Designing an antibody Fv against glutathione peroxidase

The target is a land plant glutathione peroxidase: MASHSNQPQSIHEFTVKDAKGNDVNLSTYKGKVLLIVNVASQCGLTNSNYTELTQLYEKYKNQGLEILAFPCNQFGSQEPGTNEEIQEFVCTRFKAEYPVFDKVEVNGDNAAPIYKYMKSVKGGLFGDNIKWNFSKFLVNKEGEVVDRYAPTTSPLSIEKDIKKLLEKA

The starting Fv, numbered sequentially along each chain, is: VH: EVQLVESGGGLVQPGGSLRLSCAASGFTIKGYYMHWVRQAPGKGLEWVASIYPYDGYTSYADSVKGRFTISADTSKNTAYLQMNSLRAEDTAVYYCARWIPLGLDYWGQGTLVTVSS VL: DIQMTQSPSSLSASVGDRVTITCRASQSIDDELAWYQQKPGKAPKLLIYSASKLQSGVPSRFSGSRSGTDFTLTISSLQPEDFATYYCQQDYSDVWTFGQGTKVEIK

Predicted complex (target, then binder):
């Protein structure tokens, strides 16, 4: 009867740290569509991604979209700042109102448990590793990881997939 | 002024071994995917292997799996290709290249490996 | 592995001609395709990334496009320095396959 209780089946089973180090249980996002993105402040993709993420968030936040941003310094050392500096940068430059969490690793032995999980569910042709800043995972209202997108996939190009998930009961 | 300089090529007999080096300057390889790409005489480009030196994640073309090992020493800012059980069809110019999501933006000039009796 | 089938394998053209080279992926790779130019005795040079975006310093006569799994490199008016071999490469997967190449020769 308890043959699989040790395996995660949903994003909602994870706890992450916010920028101040406080625990955030992702079960608080039940019923929301999530776009989960590893981010960096000093990447050539930074301006376009944050601009479009903010546009998506403003358009769909009241319809149940949430964007979960995880700063990561693993690619080109392009996120060297403190959580406070990152928050200031994102809020000031891009008016981001979606959560930006504690800086994490996304690859290797010290990768955040949520990233180990998402990669295990949506590896496929991408392989086991996150390739660069601004890789994206799409999560449905039930907490299932339904899609994964390359760094160069623009946030606005994901809009159609987000709408489909938001329109489901 | 990103530069990649390959070395270690030469003449080797079938079944032999050779280690190639790719010394990088102008950036730190730890945070970038590094690649080996080869080109047999008169032939096209063939991707060989990649490594992400930050965590040691590697991938290989089927043609070289089990025989070649890509590695990196971040303290020396250098990637390596250990080539074992070499065959005549491994004869090629071997390029080192850096990947960013825009593609392989910097390449070395290549080092020639000749596998011949 | 994702196979990249490039055509033609070679073509002859004159200066000023419009040249079109195609690359077909064996499955969907979104826009994760790059085009490279290689001249004899030289390392390849990145021309186009993300299927259609021009690398810095590359002349505007080069362009790229995608329709489904078919990708096209176009040279709108061939110049003497464009006689070279052109390669596509997918960077969607972690097995980073190249097409076979297209040699563009002077007619």

Every structure and binding verdict here comes from prediction, and none from experiment.

1. We begin with VH I100->E + VH P101->V, which gives a better predicted binder than the starting Fv. Both positions lie in CDR-H3, and both keep their partners: the glutamate rests against the target's W132 as the isoleucine did, and the valine takes over the proline's place on L45, W132 and P151. Nearby, VH W99 now reaches W132 too, while VL D94 loses touch with the target's G127. Valine suits this hydrophobic patch, and removing the proline ring may let the loop settle differently, but we cannot divide the credit between the changes. This mutant becomes the template, the design on which we build.

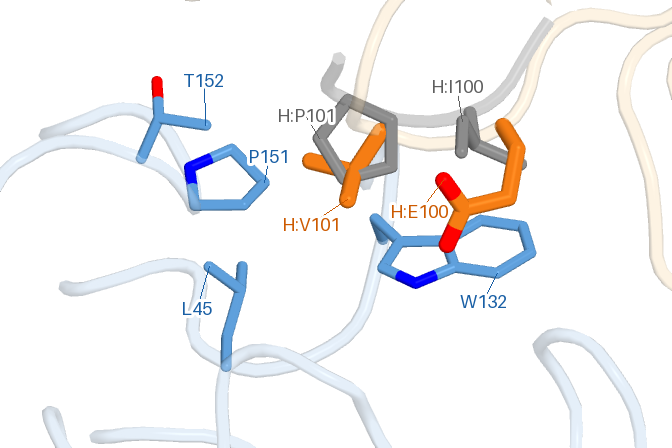
VH P101->V + VH I100->E beside target L45, W132, P151 and T152, with old side chains in gray, new ones in orange and target residues in blue. The close-ups each come from a single predicted structure, whose polar contacts are dashed; the discussion ignores those that don't recur across predictions.

2. With VH G31->R + VL E32->S + VL D91->E, the mutant scores far below the template. The arginine, in CDR-H1, keeps the glycine's backbone hydrogen bond to target G76, adds a bond to the backbone of N73 and leans on Q74. The serine in CDR-L1 still bonds to target T152 but no longer covers A150, and VL E91 in CDR-L3 preserves the backbone bond to K131. Elsewhere, VL D30 gains a bond to target T153, while VH D55 lets go of G108 and VL Q27 of L125. Those losses may outweigh the gains, though no single culprit stands out. The template stays.

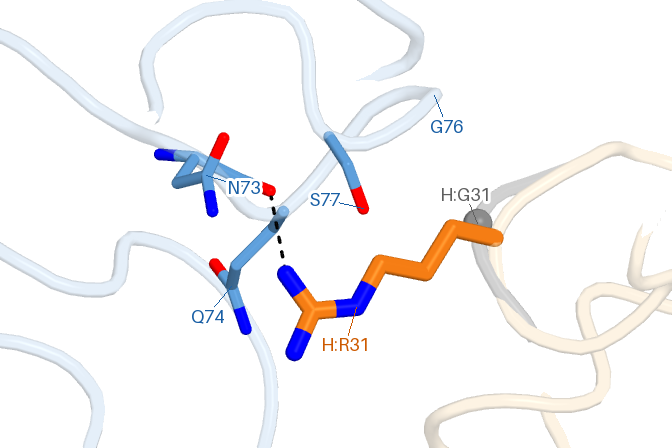
VH G31->R with target N73, Q74, G76 and S77.

3. Next is VH Y54->L, and the mutant is much less likely to bind, by the model. This CDR-H2 tyrosine lies against the target's Q74 and E105 and hydrogen-bonds to E105. Leucine, shorter and without a hydroxyl, retains only Q74. The effect spreads, as VH Y33 loses its bond to the backbone of target I130 and VH D55 comes away from G108. We can infer that the tyrosine both serves a polar site and helps seat its neighbors, and it remains in the template.

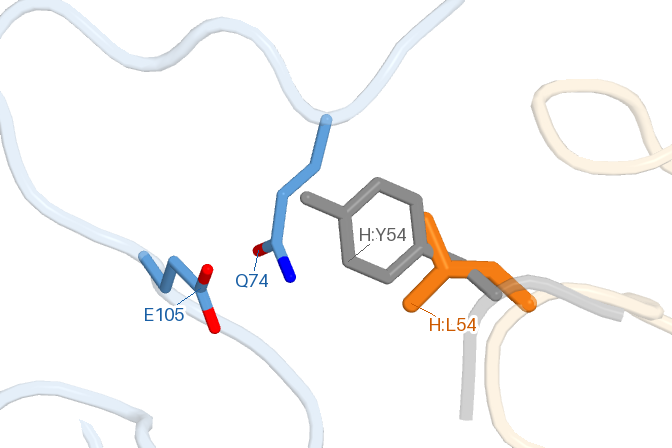
VH Y54->L with target Q74 and E105.

4. The combination VH L104->F + VL D30->T + VL W96->M scores above the template. Position 104 of VH, in CDR-H3, has no lasting contact with the target before or after. VL D30 in CDR-L1 only grazes target T153, and VL W96 in CDR-L3 lies against K131; neither replacement holds a contact. VH W99 also eases off target W132, and VL I2 and VL Q27 leave L125. So the contacts do not explain the gain, which might come from packing within the Fv. All three changes go into the new template.

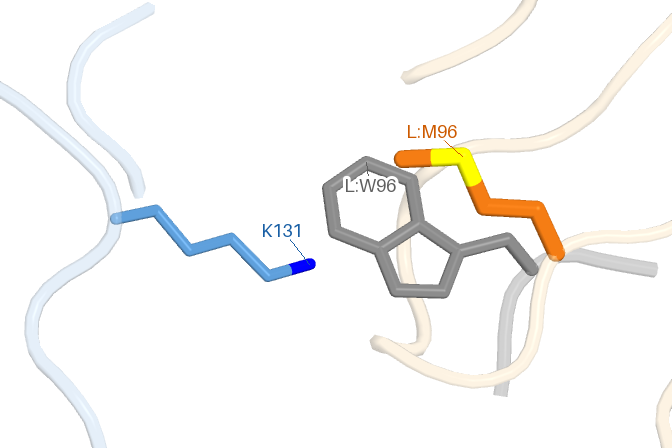
VL W96->M with target K131.

5. VH Y57->D makes a much poorer predicted binder. The tyrosine, in CDR-H2, rests on the target's N129. Aspartate keeps that contact and even adds a hydrogen bond to N129, so the contacts alone do not account for the drop. One reading is that this loop of the target prefers a broad aromatic face, and a negative charge close to its D128 may be a further cost. We keep the tyrosine.

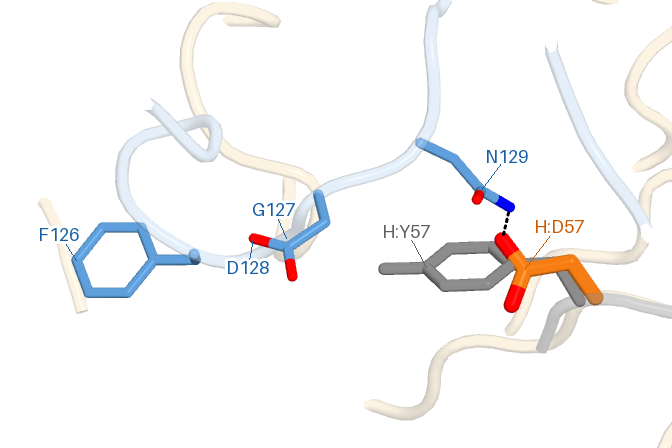
VH Y57->D with target F126, G127, D128 and N129.

6. For VH G31->D + VH Y33->E + VL E32->F, the model finds binding far less likely. In the template, VH G31 pairs backbone to backbone with target G76, and VH Y33, also in CDR-H1, bonds to the backbone of I130 while lying along K131. VL E32 only brushes the target's K131, A150 and T152. The mutant cannot be placed reliably, so we have no new contacts to read. Losing the tyrosine's ring and hydroxyl is a plausible cause, but either other change could contribute. None is kept.

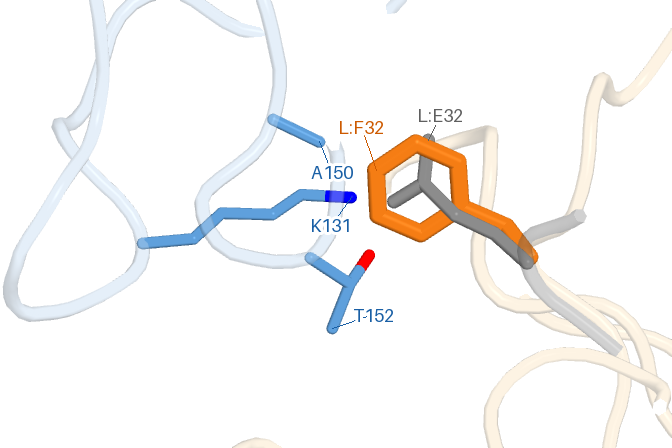
VL E32->F, with the mutant laid onto the template's pose, near target K131, A150 and T152.

7. Now take VH Y33->D + VH Y52->L + VH E100->R, which scores well below the template. These changes touch every heavy-chain CDR. VH Y33 normally holds the target's I130 and K131, VH Y52 bonds to the backbone of Q74 and packs against F75, and VH E100 sits on W132. Again there is no trustworthy pose. Aspartate is much shorter than tyrosine and leucine's side chain cannot hydrogen-bond, so both links to the target's backbone are probably at risk. The arginine's share is unknown, and the template stands.

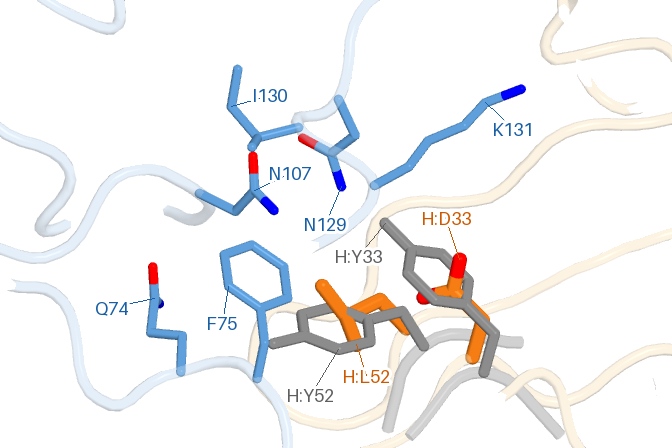
VH Y52->L + VH Y33->D with target Q74, F75, N107, N129, I130 and K131.

8. The pair VH Y52->N + VH Y57->D is a far poorer predicted binder. Small polar groups replace the CDR-H2 rings that cover the target's Q74 and F75 on one side and N129 on the other, and the model no longer settles on a binding arrangement. The aspartate alone is already costly in mutant 5, although a pose survives there. Removing another ring seems to leave this loop with too little to hold on by. We discard both changes.

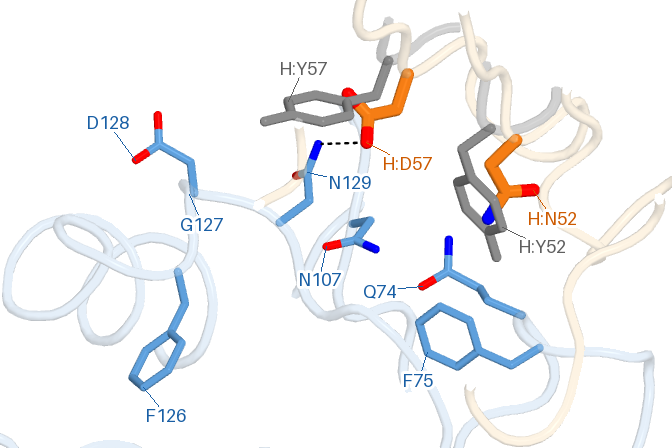
VH Y52->N + VH Y57->D with target Q74, F75, N107, F126, G127, D128 and N129.

9. With VH G31->N + VH Y33->K + VH V101->Q, binding is much less likely, by the model. The template's residues here meet target G76, then I130 and K131, and then the patch of L45, W132 and P151. How their replacements sit is uncertain, because the predicted complex is unreliable. Chemically, the lysine would bring a positive charge next to the target's K131, and the glutamine would put an amide on a hydrophobic surface. Either could hurt, and the template is unchanged.

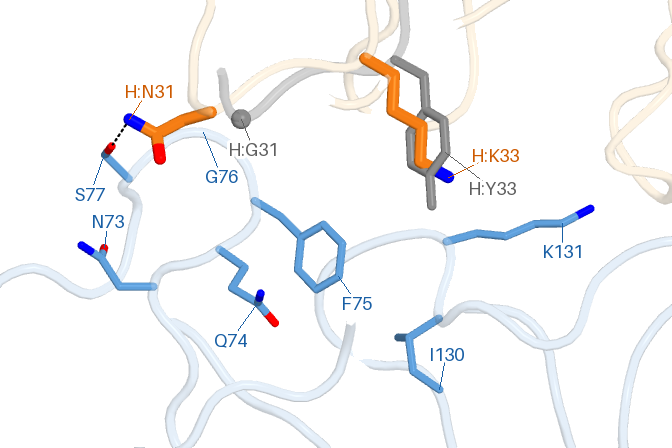
VH G31->N + VH Y33->K with target N73, Q74, F75, G76, S77, I130 and K131.

10. VH G31->N + VH Y52->N scores below the template. VH N31 keeps the backbone pairing with target G76, packs on Q74 and G76, and bonds to S77 and the backbone of Q74. VH N52, however, gives up the tyrosine's hold on Q74 and F75 and only skims N107 and N129. Around them, VH Y33 reaches target F126, and VL E32 and VL D91 form salt bridges with K131, while VH D55 loses its packing on G108 and VL Y92 its bond to K131. The new contacts apparently fail to repay the lost ring, so we keep neither change. Still, a pose survives with both asparagines, which suggests that their companion changes matter to the loss of pose in mutants 8 and 9.

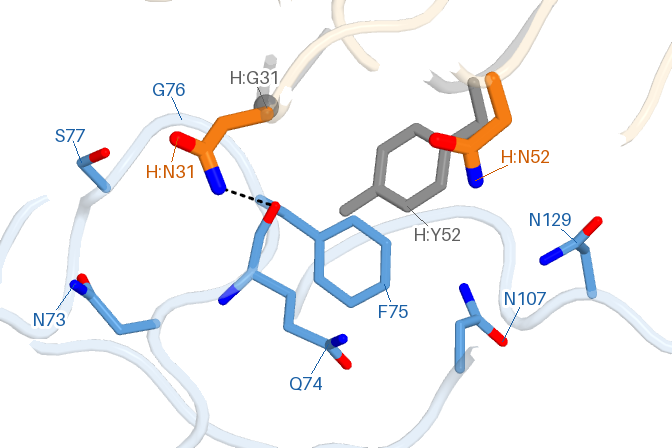
VH G31->N + VH Y52->N with target N73, Q74, F75, G76, S77, N107 and N129.

11. The model rates VH W99->I + VH E100->W + VL Y92->W a much poorer predicted binder. In CDR-H3, the light touch of VH W99 on target K131 and W132 disappears, and the new VH W100 hardly meets W132, where the glutamate packed. In CDR-L3, VL W92 stays on target L125 but loses the backbone bond to K131. VL Y49 and VL S50 pick up target T152 and VL D94 bonds to D128, while VH D55 loses its bond to N129. The bulkier rings may be shifting the Fv away from K131 and W132. We stay with the template.

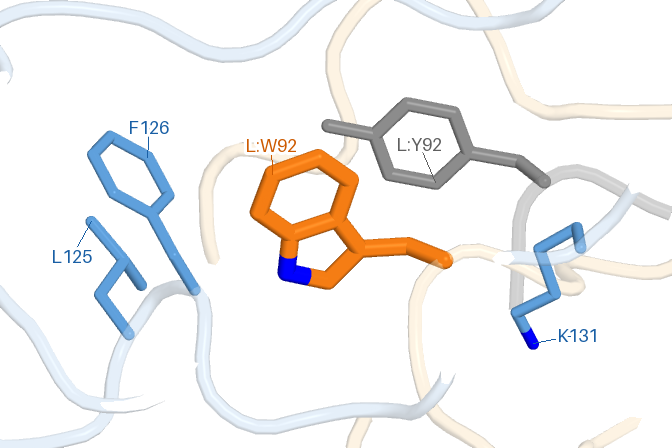
VL Y92->W with target L125, F126 and K131.

12. VH Y54->F + VH Y57->L scores far lower than the template. Phenylalanine still lies against the target's Q74 and E105, but without the hydroxyl it cannot bond to E105. Leucine still touches target N129, though with no aromatic face. The missing E105 bond echoes mutant 3 and the missing ring echoes mutant 5, so either could be responsible. Hydrophobic contact alone appears insufficient on this polar surface, and both tyrosines stay.

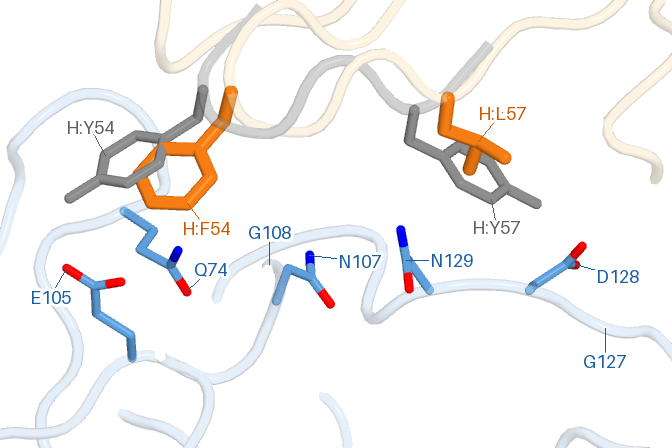
VH Y54->F + VH Y57->L with target Q74, E105, N107, G108, G127, D128 and N129.

13. The mutant VH Y52->W + VH Y57->I is far less likely to bind, by the model. Tryptophan preserves the packing on target F75 but loses the bond to the backbone of Q74, and isoleucine scarcely reaches N129. Like asparagine before it, tryptophan fails to reproduce the bond made by VH Y52, which suggests that the placement of the hydroxyl matters as well as the ring. The isoleucine could also explain the drop. Neither change is carried forward.

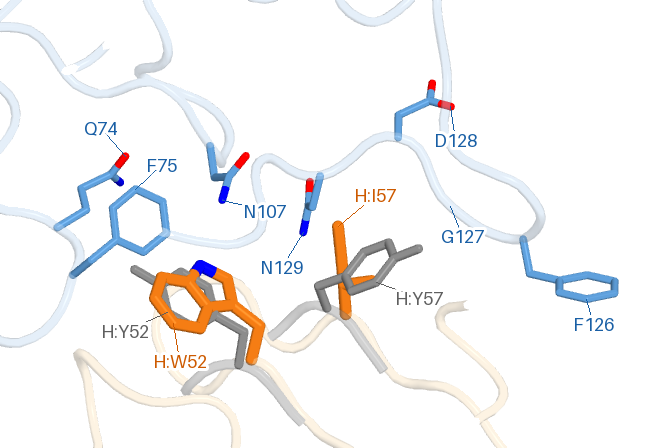
VH Y52->W + VH Y57->I with target Q74, F75, N107, F126, G127, D128 and N129.

14. VH L102->P yields a better predicted binder than the template. The leucine, in CDR-H3, makes no sustained contact, and the proline only grazes target T152. The larger differences are among its neighbors: VH W99 packs on target W132 again, VH E100 gains a hydrogen bond to Q78, and VL S50 bonds to T152, although VH V101 slips off P151. Proline restricts the backbone, so it probably helps by holding the loop in a shape that presents those side chains well. This mutant is our new template.

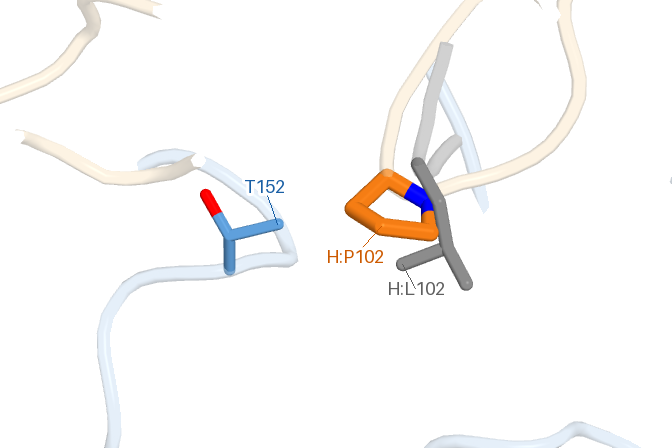
VH L102->P with target T152.

15. VH Y33->H + VH W99->R falls far below the template in its predicted score. VH Y33 now bonds to target N129 as well as the backbone of I130, and still lies along K131, while VH W99 rests on W132. With both replaced, no dependable pose emerges. Histidine is aromatic but may be too short to make the tyrosine's bonds, and arginine would add positive charge near the target's K131. We cannot separate those effects, and we keep the template.

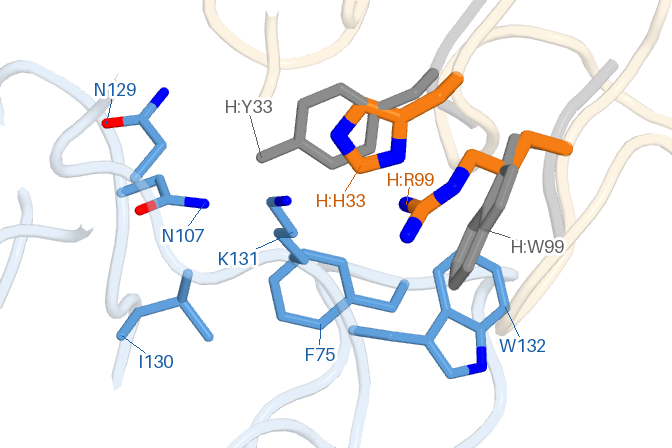
VH Y33->H + VH W99->R with target F75, N107, N129, I130, K131 and W132.

16. With VH Y33->E + VH Y57->D + VH V101->Q, we get a much poorer predicted binder. The changes remove the tyrosines that hold the target's N129 to K131 stretch and the valine that covers L45 and W132, and the model cannot dock the result with confidence. The aspartate is unfavorable by itself, and the other changes have each appeared in a mutant that lost its pose. Any of them may contribute here, and none enters the template.

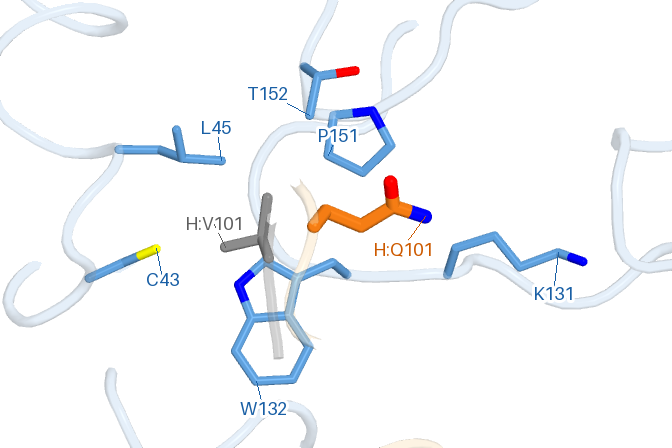
VH V101->Q with target C43, L45, K131, W132, P151 and T152.

17. VH Y32->K leaves the Fv much less likely to bind, by the model. This CDR-H1 tyrosine packs against both G76 and W132 of the target, bridging separate loops. With lysine alone in its place, the prediction loses any reliable pose. A flexible, charged chain is presumably a poor substitute for a flat ring between a glycine and a tryptophan. The tyrosine stays.

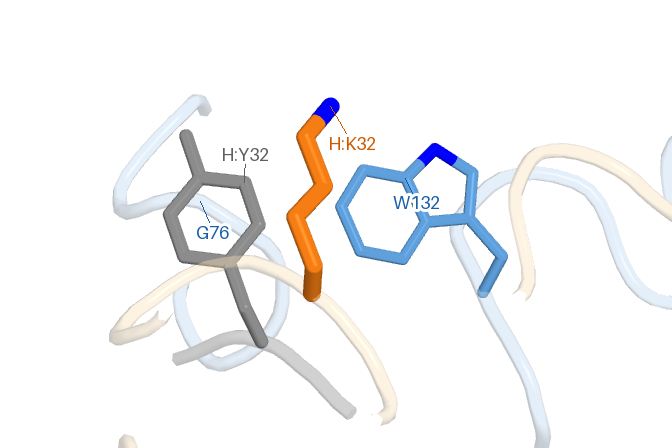
VH Y32->K with target G76 and W132.

The best design overall is mutant 14, which scores far above the starting Fv and has a confidently modelled interface. It carries VH I100->E + VH P101->V + VH L102->P + VH L104->F + VL D30->T + VL W96->M.

Its sequence is: VH: EVQLVESGGGLVQPGGSLRLSCAASGFTIKGYYMHWVRQAPGKGLEWVASIYPYDGYTSYADSVKGRFTISADTSKNTAYLQMNSLRAEDTAVYYCARWEVPGFDYWGQGTLVTVSS VL: DIQMTQSPSSLSASVGDRVTITCRASQSITDELAWYQQKPGKAPKLLIYSASKLQSGVPSRFSGSRSGTDFTLTISSLQPEDFATYYCQQDYSDVMTFGQGTKVEIK

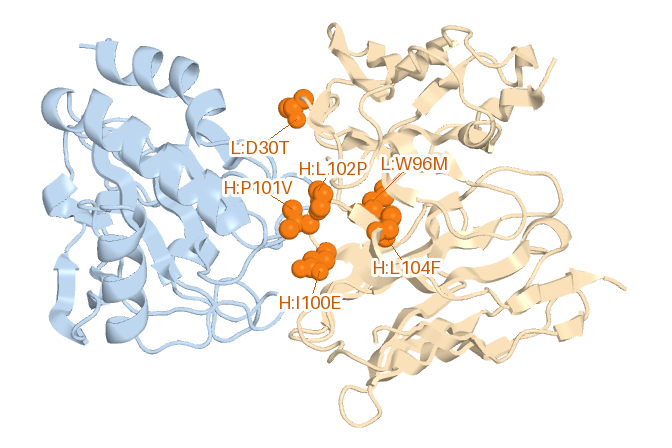
The whole final complex, with the target in pale blue, the Fv in pale orange and side chains that differ from the start as orange spheres.

So what does this target want? On its mostly loop-built site, the predictions favor heavy-chain tyrosines: VH Y32 against target G76 and W132, VH Y33 on N129 to K131, VH Y52 on Q74 and F75, VH Y54 bonded to E105, and VH Y57 on N129. Single changes support this at VH positions 32, 54 and 57, whereas the evidence at 33 and 52 comes only from combinations. Alongside them, the favored design keeps VH G31 paired with the target's G76 and VH D55 bonded to G108 and N129.

In CDR-H3, the predictions favor VH W99, VH E100 and VH V101 gathered around target W132, with the glutamate reaching Q78, the hydrophobic valine covering L45, and VH P102 probably shaping the loop. The light chain completes the modelled grip. Target K131 receives backbone bonds from VL D91 and VL Y92 and a salt bridge from VL D94, while VL Y49, VL S50 and VL K53 meet T152.

The predictions argue against trading the heavy-chain tyrosines for charged or aliphatic residues, and, less directly, against a polar side chain at VH 101. Nor do they reward an extra hydrogen bond that costs a well-seated ring. They favor keeping those rings and adjusting CDR-H3 and the residues at the margins of the interface.